Engineer: The surface this nanobody covers is a patch of helices and adjoining loops on a COQ9 C-terminal domain-containing protein from Halomonadaceae.

Target: MTMIAIQDSSDSKASPFADHIVDEAVRQAEERGWQAVRLSEVAHSLELPMSVVLERFRDMDDVANAWFQRGWRAMLAEKPNTFEDWPERIRIEHCLLAWFDAFAAHRRVTVQMLRTKAHLPHLHTWVPMAFDLSRTVQWLREAARLEARYGTRRAQVEEVALTSLFVATLAVWSCDSSAGQRRTRQFVERRLKRGESCMKWVPGMKRKAASPASASL

Starting nanobody: QVQLQESGGGLVQAGGSLRLTCALSERLSRSYYLGWFRQPPGKEREFVASLYLMVDSTHYTDSVKGRFTISRDNAENTLYLQMNSLKTEDTAVYYCAARPGGPIMTADNVDYWGQGTQVTVSS

Structure prediction before any mutation:
């Protein structure tokens, strides 16, 4: 039995109980608001010992972090087999919307989590939200399979542009109650089309409009 | 809220053809997948075909490739599944499905389902 306890502590992030704890926390937050949910109440509702819950989640912020990991998993999910043939703008649009669609059923609670993170005073100095934003943008670049190598001028411009796009989209999304998140979708489409037009001064350097052998046929 | 209504199901002999139609209650954003699933008797619902509106990309399960064609009309409110060279194994309840873009369409991530239409292929 002691071997199981050691293995459990090393695998706590991948535990099936971890997902259930996150789901129950979000369910309670839909009723009472995120700031009113306590980890002890989640444990009680799931009939789990508090010691088991604390092995994985030290506080509600750890639960929120696990919730946001679902967003970048959605960005990295299986792509259509023609994905590499799509223009970069379309690949970015597809992946960015996957993040927001992952949270669509719980948009209100997700926004509450973000506001809670923004209002913690000592978090301003650590910039954990800036770290999470940077990770999300890096995953977006990886998921969209952007060609620019990091460290180049183009990659630096792309990172700034994608960060600006993500933050602006987050603002629009936080208030989007439209069916199917239609306002967010339209915003992303327009903003990416505008950004692509601004970058057209250098299109011949990388793309070579190497004619697509269209695989969609 | 989007509502989907299937029609065109029925009884057909093996080797025959049938065209399923799915009427959508409203025009969807180009960032949607539309698709068809089927549930054979006694089995779980399985993927048949999808159309990603953003790029008009199609995807088919291996067992229907070359026989089935997914398409939509120019009005963008109707989805079709043309089923040719039907086999008895194609007997199922066929469902129209829609989901916002992002991950590819699977049975577990569909947002909108139709009621289903029975297709029966007799030998």
């Amino acid at each position: 039995m002691t071997m199981i306890a050691i293995q459990d502590s090393s695998d706590s992030k991948a535990s099936p109980f971890a997902d259930h704890i996150v789901d129950e926390a979000v369910r309670q937050a839909e009723e009472r608001g995120w700031q009113a949910v306590r980890l002890s109440e989640v444990a009680h509702s799931l009939e789990l010992p508090m010691s088991v819950v604390l092995e994985r989640f030290r506080d509600m912020d750890d639960v929120a972090n696990a919730w946001f990991q679902r967003g970048w998993r959605a960005m990295l999910a299986e792509k259509p087999n023609t994905f590499e043939d799509w223009p970069e703008r379309i690949r970015i649009e597809h992946c960015l919307l996957a993040w927001f669609d992952a949270f669509a059923a719980h948009r209100r609670v997700t926004v509450q989590m973000l506001r809670t993170k923004a209002h913690l005073p000592h978090l301003h100095t650590w910039v954990p939200m800036a770290f999470d934003l940077s990770r999300t943008v890096q995953w977006l670049r990886e998921a969209a399979r952007l060609e620019a190598r990091y460290g180049t001028r183009r990659a630096q411009v792309e990172e700034v542009a994608l960060t600006s796009l993500f933050v602006a989209t987050l603002a629009v999304w936080s208030c989007d109650s439209s069916a199917g998140q239609r306002r967010t979708r339209q915003f992303v489409e327009r903003r990416l089309k505008r950004g692509e037009s601004c970058m057209k001064w250098v299109p011949g350097m990388k793309r070579k409009a190497a004619s697509p052998a269209s695989a969609s046929l | 809220q989007v509502q989907l209504q299937e029609s065109g199901g029925g009884l057909v002999q093996a080797g025959g053809s049938l065209r399923l139609t799915c009427a959508l209650s409203e025009r969807l954003s180009r960032s949607y997948y539309l698709g068809w699933f089927r549930q054979p008797p006694g089995k779980e619902r399985e993927f048949v075909a999808s159309l990603y509106l953003m790029v008009d990309s199609t995807h088919y399960t291996d067992s229907v490739k070359g026989r089935f064609t997914i398409s939509r009309d120019n009005a963008e409110n109707t989805l079709y599944l043309q089923m040719n060279s039907l086999k008895t194994e194609d007997t199922a309840v066929y469902y129209c499905a829609a989901r916002p873009g992002g991950p590819i369409m699977t049975a577990d991530n569909v947002d909108y389902w139709g009621q289903g239409t029975q297709v029966t292929v007799s030998s």

Analyst: All structures and binding effects here are computed rather than measured, and may be mistaken. Numbering runs sequentially along each chain, without an antibody scheme. Each design is built from and compared with the reference, the best so far.

Engineer: With Y33E/P100V, would the binder hold on more firmly?

Analyst: No, far less firmly, the prediction says. Binder Y33 only grazes target P80 and H94, as binder P100 does target D101 and R185, yet the design has no reliable placement. Such light contacts don't explain the loss; either residue might support loop shape.

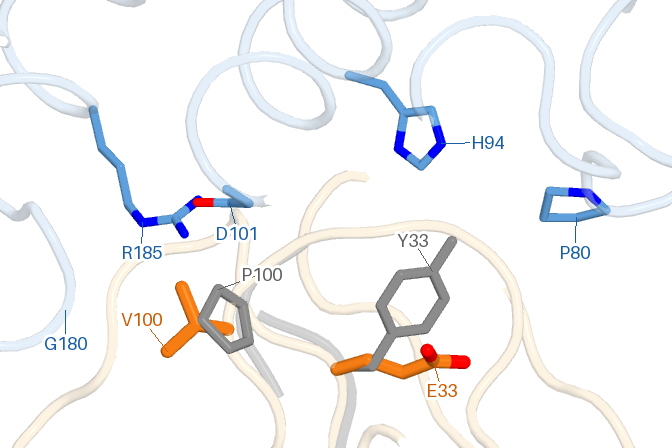
Y33E/P100V near target P80, H94, D101 and R185, with old side chains gray, new ones orange and target residues blue. In every panel, a dashed line is a polar contact in that particular model; the discussion ignores those that don't recur across predictions.

Engineer: Does M54F/I104T help or hurt?

Analyst: It is predicted to hurt badly. Binder M54 in CDR2 rests against target I90 and E93, and binder I104 in CDR3 against target E78 and P80. Afterward, no convincing complex forms. Phenylalanine may be too bulky, or threonine too small and polar.

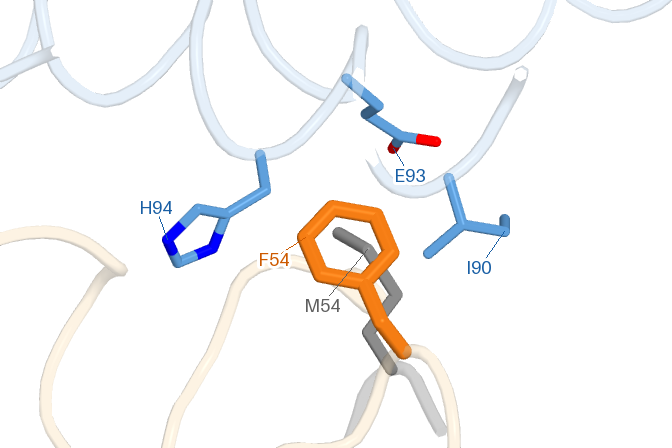
M54F beside target I90, E93 and H94.

Engineer: Does G101H retain, exceed or fall short of the reference's binding?

Analyst: It is expected to fall far short. Binder G101 in CDR3 brushes target D101, and with histidine the docking becomes uncertain. The loop may need glycine's small size or backbone freedom.

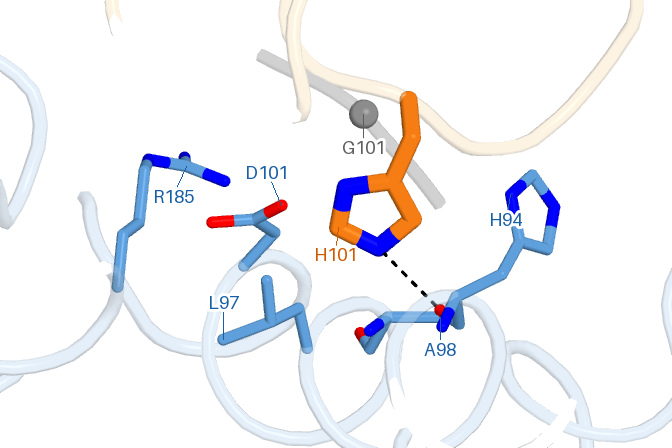
G101H with target H94, L97, A98, D101 and R185.

Engineer: Would S57Y/D108E give a firmer hold?

Analyst: Yes, a firmer one is predicted, and this becomes the reference. Binder S57 in CDR2 hardly reaches target T82, whereas tyrosine lies against target P80 and T82 and hydrogen-bonds to N81. Aromatic rings pack well against proline, which may explain the gain. Binder position 108 makes no lasting contact either way, but neither replacement is tested alone.

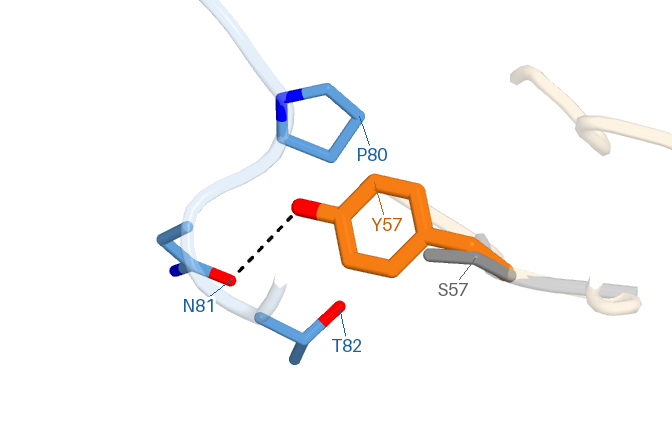
S57Y beside target P80, N81 and T82.

Engineer: Does R30L help or hurt?

Analyst: It hurts greatly in the prediction. Binder R30 in CDR1 forms salt bridges with target E93 and E189, despite the like charge of target R89 nearby. Leucine cannot pair with those acids, probably why the design finds no dependable position.

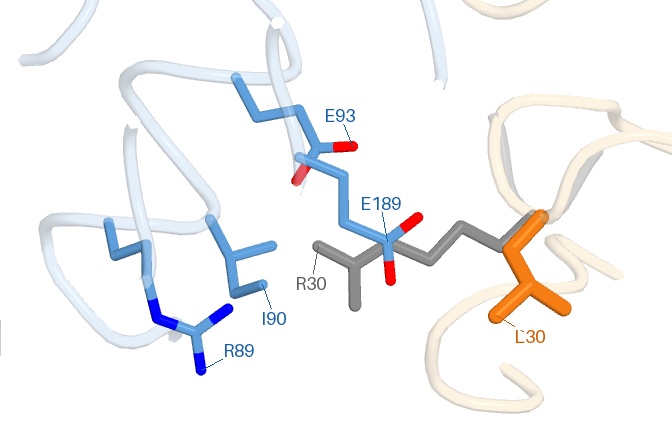
R30L laid onto the reference's pose, near target R89, I90, E93 and E189.

Engineer: How does P103R/I104F compare with the reference?

Analyst: Its computed binding falls far short. Binder P103 sits against target A77, and binder I104 along target E78, K79 and P80. No clear binding mode survives, suggesting that one or both larger side chains fit poorly.

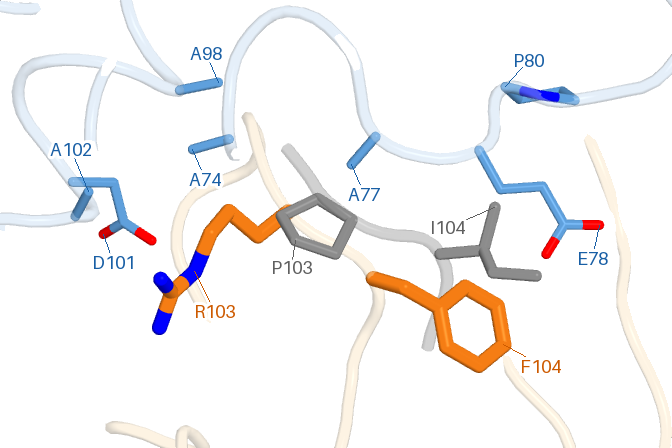
P103R/I104F with target A74, A77, E78 and P80.

Engineer: Would R30N/S31N grip more tightly?

Analyst: No, a much looser grip is predicted. Alongside the R30 salt bridges, binder S31 hydrogen-bonds to target R185. With the asparagines, the binder's placement is unresolved. Asparagine can hydrogen-bond but lacks arginine's reach and charge, so polarity alone may not suffice.

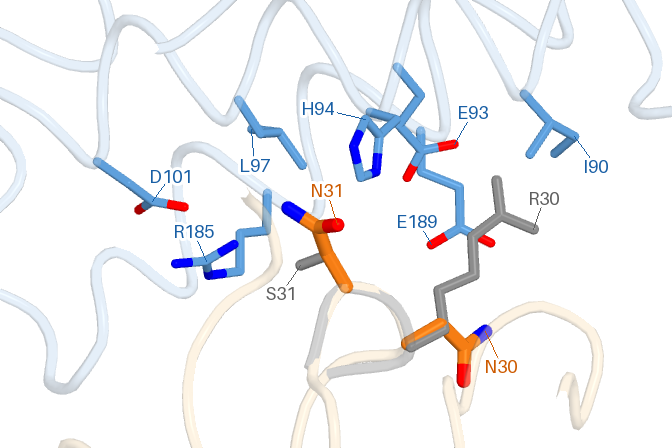
R30N/S31N laid onto the reference's pose, near target E93, R185 and E189.

Engineer: Is R30D/S31G a help or a hindrance?

Analyst: A severe hindrance, as modelled, with no trustworthy complex. Aspartate would bring negative charge toward target E93 and E189, while glycine removes the serine hydroxyl near target R185. Either could contribute.

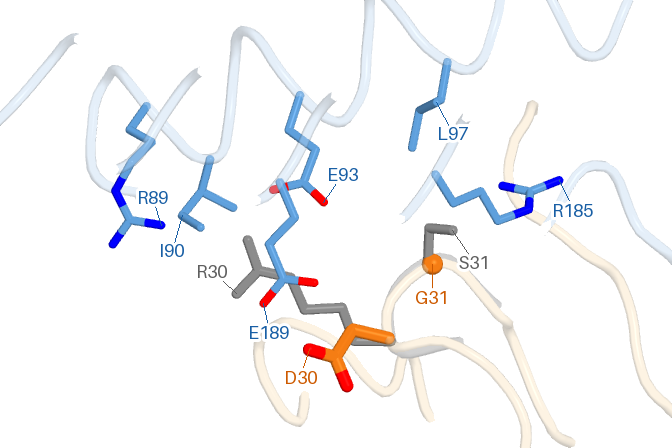
R30D/S31G laid onto the reference's pose, near target R89, E93, R185 and E189.

Engineer: Does R99K/M105L match, exceed or fall short of the reference?

Analyst: It exceeds it in predicted binding and becomes the new reference. Neither CDR3 position touches the target steadily, before or after, but binder I104 gains a backbone-to-backbone hydrogen bond with target E78. These conservative replacements may act indirectly, by adjusting the loop.

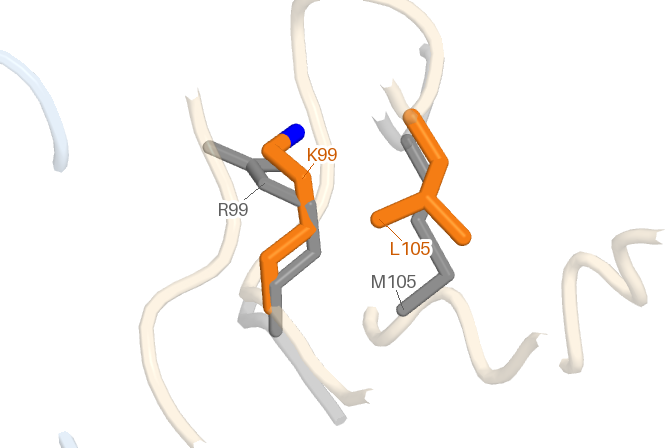
R99K/M105L, with no target residue close enough to draw.

Engineer: With Y32W, would the binder hold more firmly?

Analyst: No, less firmly, by prediction. Binder Y32 in CDR1 leans on target R185, whereas tryptophan only skims target G180 and R185. Binder S31 gains packing and a backbone hydrogen bond with that arginine, apparently too little to offset the larger ring's poorer fit.

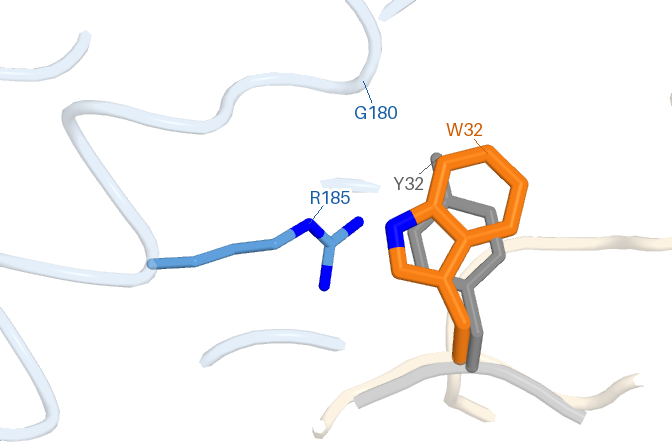
Y32W beside target G180 and R185.

Engineer: Does V55K/I104R help or hurt?

Analyst: It is expected to hurt a great deal. At binder position 55, lysine keeps valine's contact with target W86, which binder M54 now also meets. But arginine at 104 merely grazes target E78, giving up isoleucine's backbone bond and its packing along E78 to P80. Binder G102 loses its backbone hydrogen bond to target H94, and binder P103 leaves target A77. This suggests CDR3 is unseated, though either replacement could contribute.

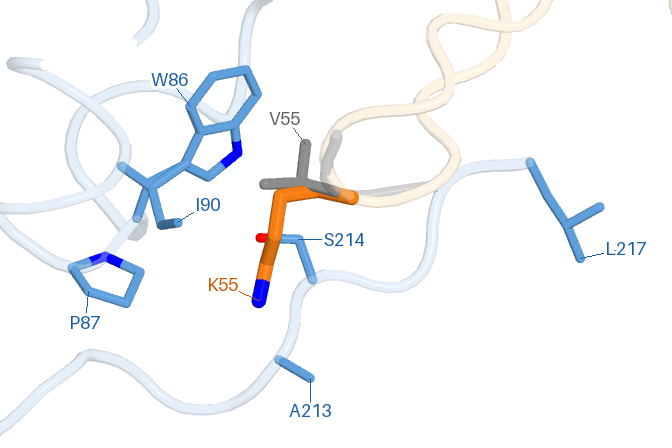
V55K with target W86, P87 and I90.

Engineer: Where does R30E/S31P stand against the reference?

Analyst: Far short in modelled binding, with no credible docking. Glutamate would face the target acids that binder R30 pairs with. Proline removes the hydroxyl near target R185 and may distort CDR1.

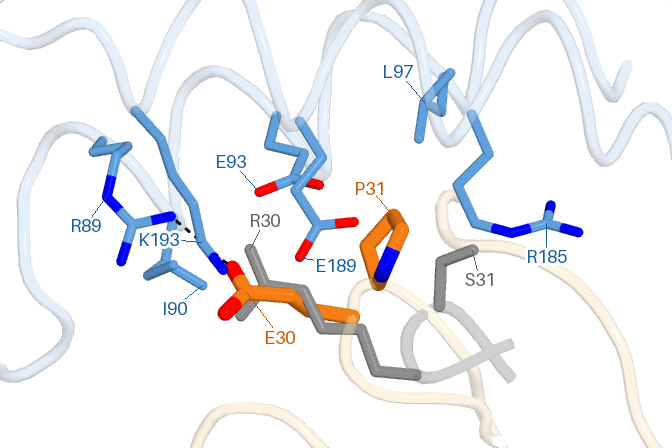
R30E/S31P near target R89, E93, R185 and E189.

Engineer: Would V55E/P103H bind more firmly?

Analyst: No, it is predicted to bind far less firmly. Binder V55 and P103 offer compact nonpolar surfaces to target W86 and A77, respectively. With charge at one and a bulkier polar ring at the other, the arrangement becomes uncertain, perhaps because that packing suffers.

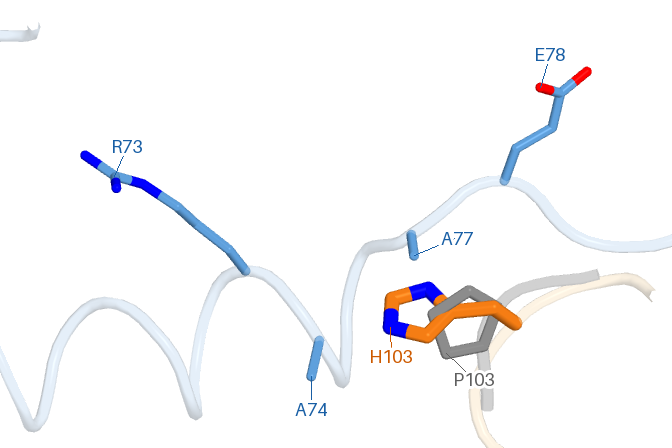
P103H with target R73, A74, A77 and E78.

Engineer: Does I104L help or hurt?

Analyst: It helps in the prediction and is carried forward. Leucine still rests on target E78 and P80, but loses the K79 contact and the backbone bond to E78. Binder Y57's packing against target N81 and binder G102's bond to target H94 also go. The contacts don't explain the gain; leucine's different branching may suit the loop.

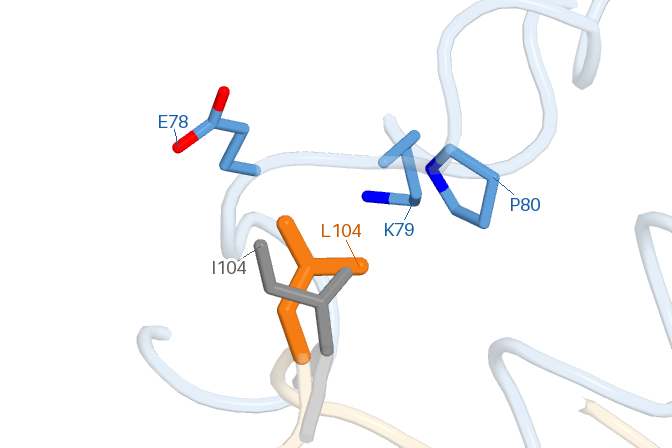
I104L beside target E78, K79 and P80.

Engineer: Does Y57R retain, exceed or fall short of the reference's binding?

Analyst: It falls far short, as computed. Tyrosine's packing against target P80 and T82 gives way to glancing contacts with T82 and W86. Binder Y32 also loses its packing against target R185, as does binder P100 against target D101. Flexible arginine seems a poor substitute for the flat ring.

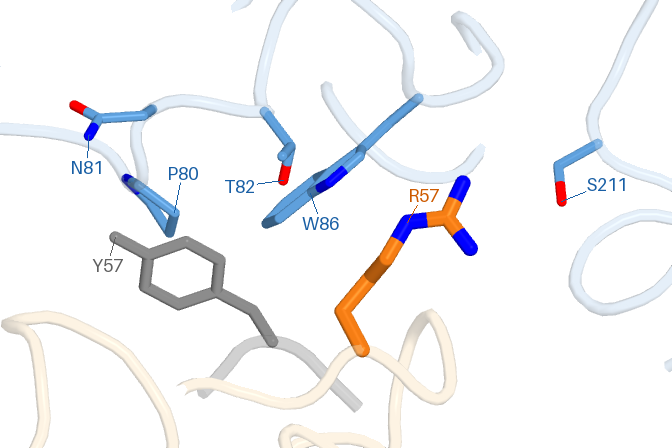
Y57R with target P80, N81, T82 and W86.

Engineer: Which design is best overall?

Analyst: The one carrying S57Y/R99K/I104L/M105L/D108E. It is predicted to bind far better than the start, with a confidently modelled interface.

Its sequence: QVQLQESGGGLVQAGGSLRLTCALSERLSRSYYLGWFRQPPGKEREFVASLYLMVDYTHYTDSVKGRFTISRDNAENTLYLQMNSLKTEDTAVYYCAAKPGGPLLTAENVDYWGQGTQVTVSS

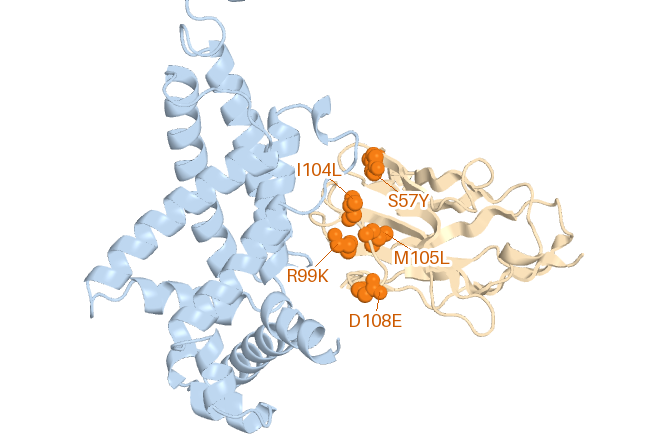
The final complex, with the target pale blue, the binder pale orange and side chains that differ from the start as orange spheres.

Engineer: What does this target want from a binder?

Analyst: In CDR1, the predictions favor arginine at 30 for target E93 and E189, with serine at 31 and tyrosine at 32 against target R185. In CDR2, they favor tyrosine at 57 over target P80 and T82. Nonpolar binder M54 and V55 cover target I90 and W86, while binder Y52, never varied, meets target W86 and H94. In CDR3, they favor glycine at 101, proline at 103 against target A74 and A77, and leucine at 104 against target E78 and P80.

They disfavor losing the positive charge at binder position 30, and placing tryptophan at 32, arginine at 57 or histidine at 101. Designs with charge at 55, bulk at 103, or polar or aromatic side chains at 104 also fare poorly, though that evidence comes only from paired replacements.